User: What is the target, and where does the nanobody sit on it?

Target sequence: MTEQNISLTNTEWNLMECLWEASPRTGREATDYLQKNVGWTRSTTLTMLRRMTEKGLIRCEEKDGMKVYSPLIMREDAVIKETDDFINRVYKGSVSLMMSAITKKQELTKEEIEALYAILREAEEGKK

Starting nanobody: EVQLVESGGGLVQAGGSLRLSCVASGITSGLILVAWYRQPPGNERDWVATIYYDETNYADSVKGRFTVSRDNAKNTLYLQMNSLEPEDTATYYCWDFFRDIWGQGTLVTVSS

Predicted complex (target, then binder):
């Protein structure tokens, strides 16, 4: 039974992005942001705020008589986890296969290619 | 391979205390984000507490009664449970966020 998946779903990611953008936020502030940026109804936003609080992904506190929400996980750590999950799921753990797929779209500018080389050179140095 | 093993569960009377342990074996790096969950009989698994670096967070139902802590030298996560209530009866699991692995669980029964 693997019904309890703690990984961030796309829906949960949208809520986390809202709170990483600015926190703490009231439910109204979150509703306004998510309506504008992803088209969520108020009902959806409030349901997700409750569920994600219950899952330990966000914190709900009371300030000045209002509920406010904050993320419990730093964006950087969530990105690392999501990247690893994606590579493992789609490319069977192969970073080179992922890079091959990316370069086949022929969307990389010369600037992007140079930035990738710099990142790879820095990663190589870190492997001492 | 990394494995998580919970222990310390048992039968306790309401108002009592219990300390759960979660030992991580096969570790090549530290535990950054680890959490306790519980599954009451016939119900879904509920979040209890998280330790993330040095920050701790708790579900409303356990705040002030439960304390999560970590001993890095022993690669062990603890859950100190005080003022236990019958509603705390559940199988308690530890979970490692980055490795996405669960322990096998330890049963806590709180009698009235």
């Amino acid at each position: 039974m693997t019904e309890q998946n703690i990984s961030l779903t796309n829906t949960e990611w949208n809520l986390m992005e809202c709170l990483w953008e600015a926190s703490p936020r009231t439910g109204r502030e979150a509703t306004d942001y998510l309506q504008k940026n992803v088209g969520w109804t108020r009902s959806t936003t409030l349901t997700m705020l409750r569920r994600m609080t219950e899952k330990g992904l966000i914190r709900c506190e009371e300030k000045d008589g209002m509920k406010v929400y904050s993320p419990l996980i730093m964006r950087e750590d969530a990105v690392i986890k999501e990247t690893d999950d994606f590579i493992n799921r789609v490319y069977k753990g192969s970073v080179s296969l992922m890079m091959s797929a990316i370069t086949k779209k022929q969307e990389l500018t010369k600037e992007e290619i140079e930035a990738l080389y710099a990142i790879l050179r820095e990663a190589e140095e870190g492997k001492k | 391979e990394v494995q998580l093993v919970e222990s310390g569960g048992g039968l306790v009377q309401a108002g009592g205390s219990l300390r759960l342990s979660c030992v991580a074996s096969g570790i090549t790096s530290g535990l950054i984000l680890v959490a306790w969950y519980r599954q009451p009989p016939g119900n879904e698994r509920d979040w209890v507490a998280t330790i993330y670096y040095d920050e701790t967070n708790y579900a409303d139902s356990v705040k002030g009664r439960f304390t999560v802590s970590r001993d890095n030298a022993k690669n062990t996560l603890y859950l100190q449970m005080n003022s236990l209530e019958p509603e705390d009866t559940a199988t308690y699991y530890c979970w490692d966020f980055f490795r996405d692995i669960w322990g096998q669980g330890t049963l806590v029964t709180v009698s009235s």

Reply: The target is the bacterial penicillinase repressor. The site takes in its N-terminal loop around Ile6, the stretch from Thr53 to Cys60, a hydrophobic loop of Leu72, Ile73 and Met74, and a helix bearing Asp77 and Lys81. All structures and binding outcomes here are predictions from modeling, not measurements. Residues are numbered sequentially along each chain, not by an antibody scheme.

User: What does Glu55Asp do in the binder's CDR2?

Reply: It gives a predicted gain and becomes the running best. Asp55 keeps the salt bridge to target Arg59 and now rests against target Leu72, as does binder Thr50. The backbone of binder Thr56 takes over a hydrogen bond to Arg59 from binder Asn57, which bonds to the backbone of target Gly56 instead. The shorter acid may draw the loop closer.

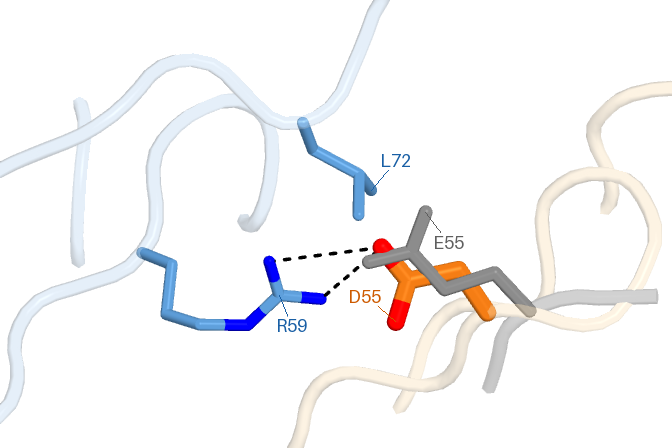
Glu55Asp is shown with the old side chain in gray, the new one in orange, and target Arg59 and Leu72 in blue. Here and below, any dashes link polar atoms that lie close in one sampled model; some don't hold up in repeat predictions, and the text doesn't count them.

User: And Phe98Glu, in CDR3?

Reply: That is a large predicted loss. Phe98 lies against target Asp77 and Lys81, and the mutant cannot be placed reliably on the target. Glutamate could in principle pair with the lysine, but it removes a broad packing surface and probably repels Asp77.

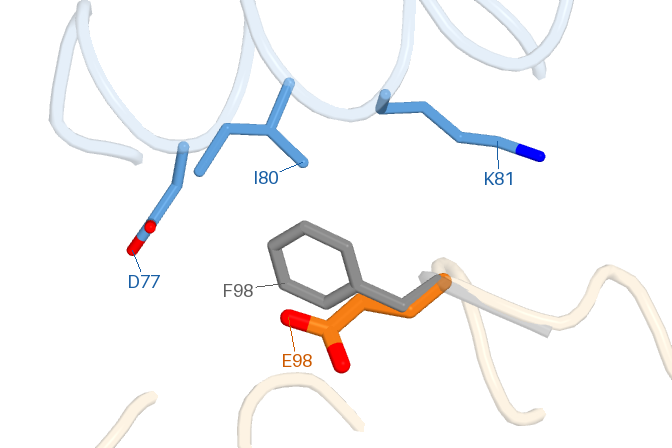
Phe98Glu is overlaid on the earlier pose, beside target Asp77, Ile80 and Lys81.

User: How does Tyr52Ser/Tyr53Arg fare in CDR2?

Reply: The predicted loss is large, with no dependable binding geometry. Tyr52 spans target Leu72, Ile73, Met74 and Asp77, hydrogen bonding to Asp77 and the Met74 backbone, while Tyr53 only grazes those last two. Serine is too short to do the same work, so losing Tyr52 is the likelier cause, though the changes come together.

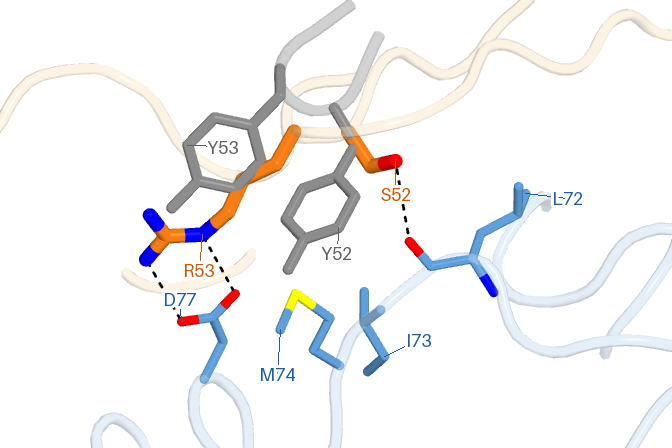
Tyr52Ser/Tyr53Arg appears with target Leu72, Ile73, Met74 and Asp77.

User: What about Thr56Glu, in the same loop?

Reply: It brings a predicted loss. Thr56 bonds to target Arg59 through its backbone, whereas Glu56 makes no lasting contact. Binder Asn57 switches its hydrogen bond back from target Gly56 to Arg59, and binder Thr50 and Asp55 leave target Leu72. Branched threonine may support a loop shape that glutamate does not.

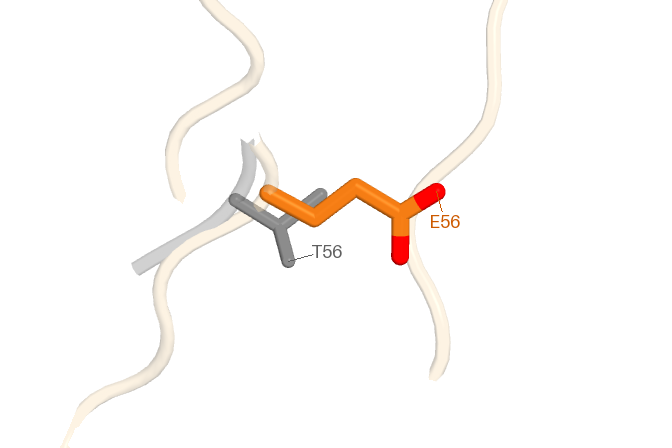
Thr56Glu is shown with no target residue near enough to draw.

User: What happens with Trp95His/Phe97Tyr in CDR3?

Reply: A predicted gain makes this mutant the running best, with Asp55 retained. His95 touches target Ile6, as tryptophan does. Tyr97 keeps phenylalanine's contacts with target Ile73 and Lys81 and also reaches Ile6 and Leu57. A smaller ring at 95 may leave room for the tyrosine, but neither change can be credited alone.

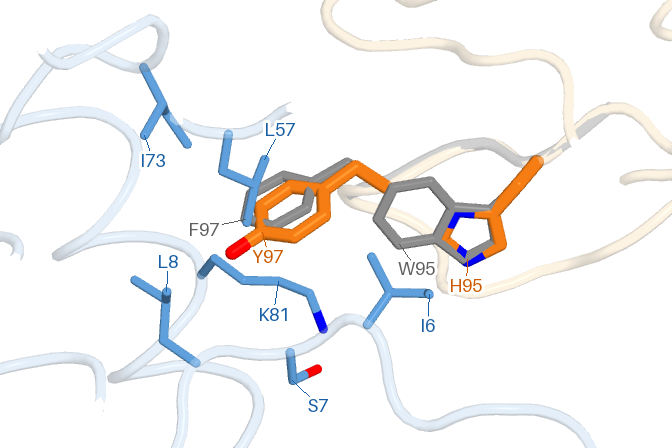
Trp95His/Phe97Tyr is drawn with target residues including Ile6, Leu57, Ile73 and Lys81.

User: From there, what does Tyr53Met/His95Val do?

Reply: The result is a predicted loss. Tyr53's hydrogen bond to target Asp77 goes, Met53 only brushes target Met74, and Val95 scarcely reaches target Ile6. Binder Tyr37 also leaves Ile6, and Tyr97 slips off target Ile73 and Lys81. Binder Asp100 gains a salt bridge to Lys81 but sits near the like charge of target Asp85. Thinner packing plausibly outweighs the new ion pair.

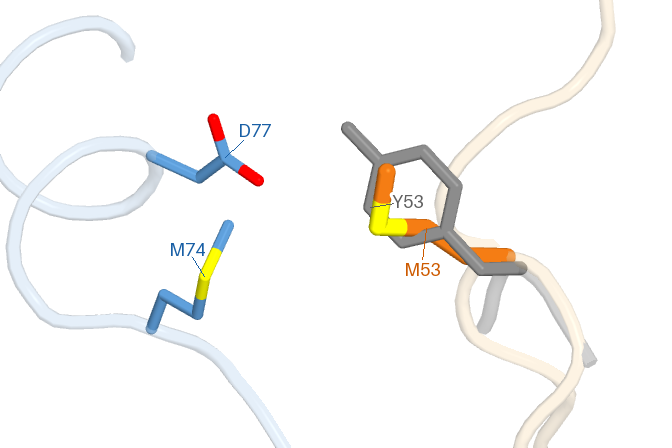
Tyr53Met is shown beside target Met74 and Asp77.

User: How about Gly30Arg/Asp100Asn, in CDR1 and CDR3?

Reply: This is a predicted gain, and both changes join the running best. Position 30 has no stable target contact before or after. Asp100 only skims target Lys81, while Asn100 lies against target Asn5 and hydrogen bonds to it. New hydrogen bonds also link the backbone of binder Tyr97 to Lys81, and binder Trp102 to the backbone of target Gln4.

In exchange, binder Trp47 and Asp55 lose their packing on target Glu54 and Leu72 respectively, and Tyr53 loses its bond to target Asp77. The contacts suggest that a neutral amide suits this spot, though a contribution from Arg30 cannot be excluded.

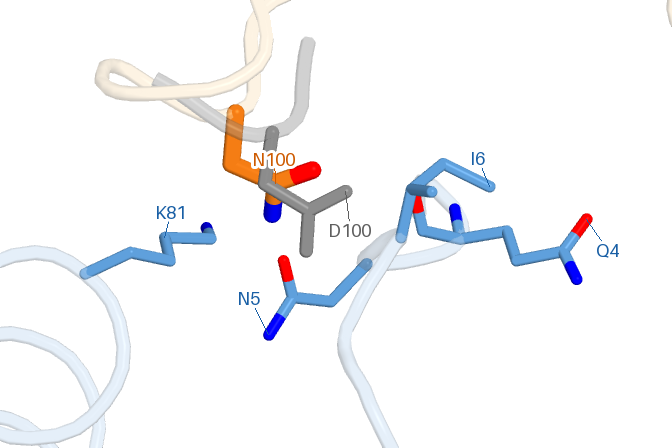
Asp100Asn appears among target Gln4, Asn5, Ile6 and Lys81.

User: What comes of Leu33Phe/Tyr52Arg?

Reply: A large predicted loss follows, and no convincing complex emerges. Leu33, in CDR1, touches target Ile73, which binder Tyr52 also covers. Flexible, charged arginine probably replaces the tyrosine poorly on this hydrophobic loop, even with target Asp77 nearby. The bulkier Phe33 might add crowding.

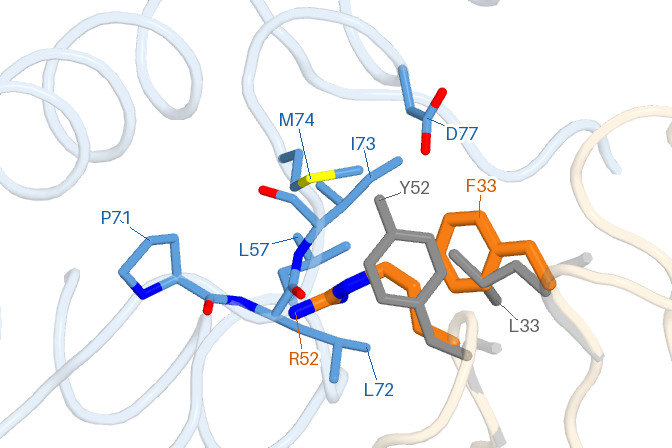
Leu33Phe/Tyr52Arg is overlaid on the earlier pose, near target Leu72, Ile73, Met74 and Asp77.

User: And Thr56Leu/Tyr97Thr?

Reply: This mutant shows a large predicted loss, and its placement is uncertain. In the running best, Thr56 bonds to target Arg59, and Tyr97 bridges target Ile6, Ile73 and Lys81. Threonine at 97 is probably too small to span them, and leucine at 56 may disturb CDR2 as well.

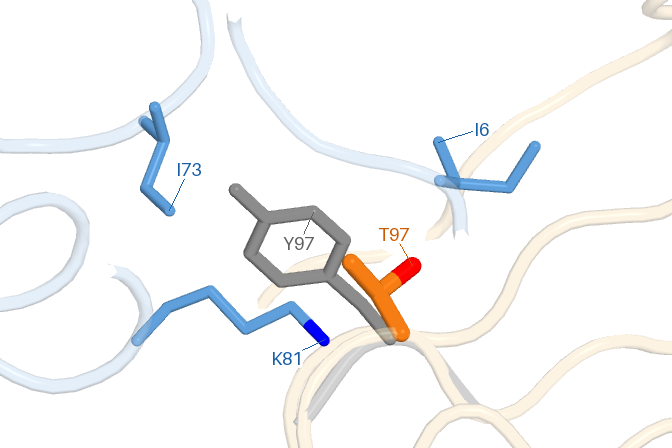
Tyr97Thr is set on the earlier pose, with target Ile6, Ile73 and Lys81.

User: What does Leu33Tyr/His95Trp give?

Reply: Predicted binding is essentially unchanged, so the running best stays. Tyr33 keeps the contact with target Ile73 and adds Leu72, which binder Asp55 and Asn57 now touch too. Trp95 meets target Ile6 as histidine does, but binder Tyr97 loses that contact. The added and lost packing may cancel out.

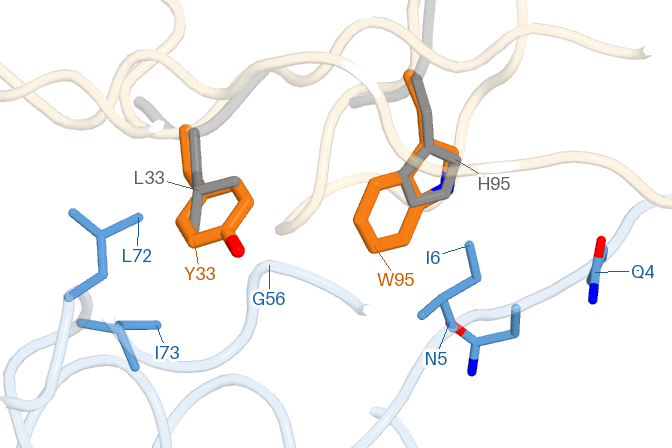
Leu33Tyr/His95Trp is drawn with target residues including Ile6, Leu72 and Ile73.

User: How does Asp55Gln/Asn100Leu compare?

Reply: It suffers a large predicted loss, with no reliable fit to inspect. Neutral glutamine cannot reproduce Asp55's salt bridge to target Arg59, and a leucine side chain cannot hydrogen bond to target Asn5 in place of Asn100. Either missing polar link, or both, could be responsible.

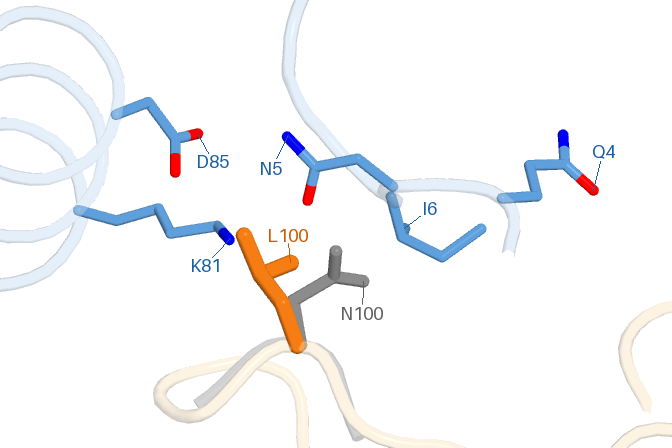
Asn100Leu is overlaid on the earlier pose, near target Asn5, Lys81 and Asp85.

User: What does Phe98Glu do on the present running best?

Reply: Again the predicted loss is large, and the mutant finds no trustworthy orientation. Despite the changes around it, Phe98 still rests on target Asp77 and Lys81 in the running best. The same result in two backgrounds supports the idea that this helix face prefers a ring to an acid.

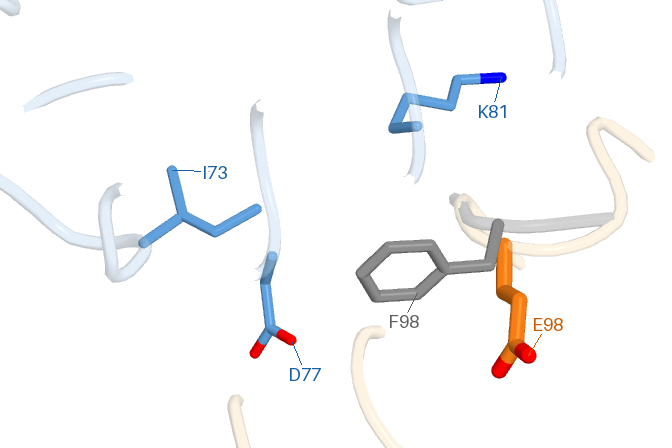
Phe98Glu is set on the earlier pose, beside target Ile73, Asp77 and Lys81.

User: What about Tyr97Phe/Asn100Ser?

Reply: The pair produces a predicted loss. Phe97 still covers target Ile6, Ile73 and Lys81, but its backbone no longer bonds to Lys81. Ser100 hydrogen bonds to target Asn5 and Lys81, yet lacks asparagine's packing on Asn5. Binder Asn57 replaces Thr50 against target Leu72. The fit may be looser, but these modest trades do not clearly explain the result.

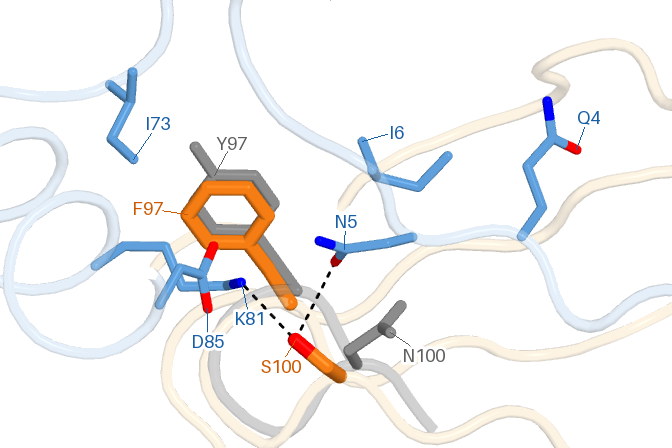
Tyr97Phe/Asn100Ser appears with target residues including Asn5, Ile6, Ile73 and Lys81.

User: And Leu33Tyr/Tyr52His?

Reply: That gives a large predicted loss and leaves the binding arrangement unresolved. Tyr33 is tolerated against target Ile73 when paired with Trp95, so suspicion falls on His52. Its smaller ring probably cannot cover the hydrophobic loop while matching tyrosine's hydrogen bonds to target Met74 and Asp77.

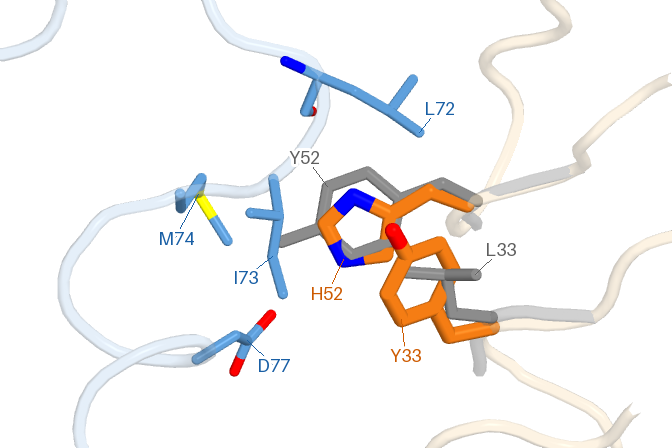
Leu33Tyr/Tyr52His is overlaid on the earlier pose, with target Leu72, Ile73, Met74 and Asp77.

User: How does Asn57Thr/Tyr97Glu turn out?

Reply: It comes out as a large predicted loss, without a credible placement. In the running best, Asn57 leans on target Arg59 and Tyr97 lies over target Ile6, Ile73 and Lys81. Putting a charge against the isoleucines is probably costly even beside a lysine, although Thr57 may share the blame.

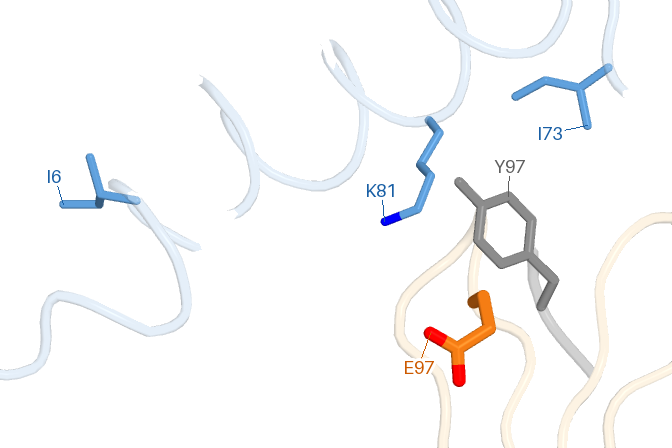
Tyr97Glu is shown with target Ile6, Ile73 and Lys81.

User: What is the effect of Thr50Pro/Asn57Ser in CDR2?

Reply: The effect is a large predicted loss. Pro50 and Ser57 retain their predecessors' contacts with target Leu72 and Arg59, and binder Tyr53 even gains packing on target Met74 and a bond to Asp77. However, binder Leu33 leaves target Ile73, and Thr56 loses its backbone bond to Arg59. The contacts hardly explain so large a drop; proline may strain the strand leading into the loop.

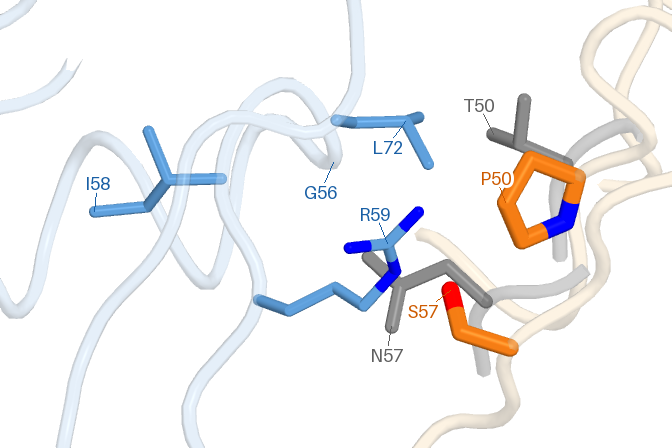
Thr50Pro/Asn57Ser is drawn with target Gly56, Ile58, Arg59 and Leu72.

User: And Tyr52Ile/Tyr53Leu?

Reply: A large loss is predicted, with no well-defined complex. Both replacements are hydrophobic, but neither has a flat ring or a hydroxyl. Since Tyr53 only grazes target Met74 and Asp77, the likelier cause is the removal of Tyr52's packing and hydrogen bonds there.

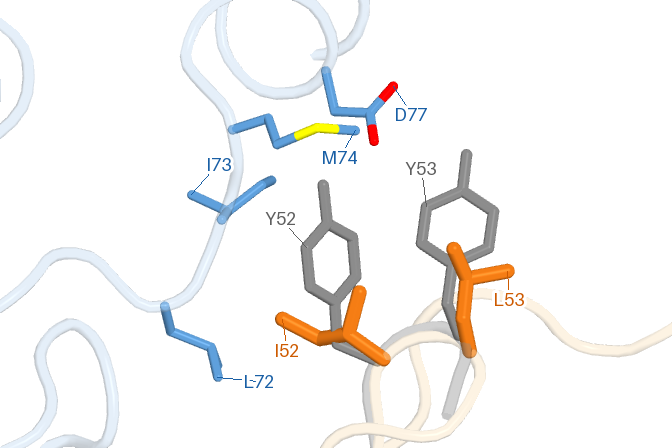
Tyr52Ile/Tyr53Leu is set on the earlier pose, beside target Leu72, Ile73, Met74 and Asp77.

User: Which design is best overall?

Reply: It carries Gly30Arg/Glu55Asp/Trp95His/Phe97Tyr/Asp100Asn. It shows a large predicted gain over the start, and its interface is modeled with moderate confidence.

Its sequence is: EVQLVESGGGLVQAGGSLRLSCVASGITSRLILVAWYRQPPGNERDWVATIYYDDTNYADSVKGRFTVSRDNAKNTLYLQMNSLEPEDTATYYCHDYFRNIWGQGTLVTVSS

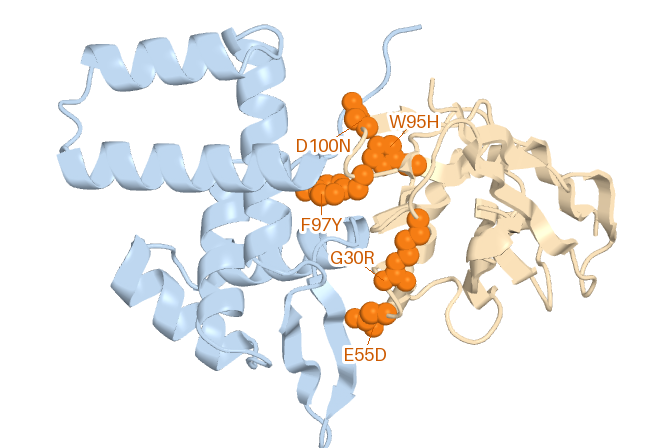
The whole final complex has the target in pale blue and the binder in pale orange, with side chains that differ from the start as orange spheres.

User: So what does this target want from a binder?

Reply: The predictions favor an aromatic core on the binder. Tyr52 covers the target's Leu72 to Met74 loop and bonds to Met74 and Asp77, Tyr97 bridges target Ile6, Ile73 and Lys81, and Phe98 lies along the helix. Of these, only position 98 is changed alone, so the case for the tyrosines rests on paired changes.

Around that core, they favor short polar side chains: Asp55 and Thr56 toward target Arg59, and Asn100 against target Asn5. There is some freedom at binder positions 33 and 95, where leucine with histidine does about as well as tyrosine with tryptophan against target Ile73 and Ile6.

The predictions argue most directly against glutamate at binder position 56 or 98. Paired changes also caution against replacing Tyr52, putting a small or acidic residue at 97, placing proline at 50, or giving up the acid at 55 together with the amide at 100.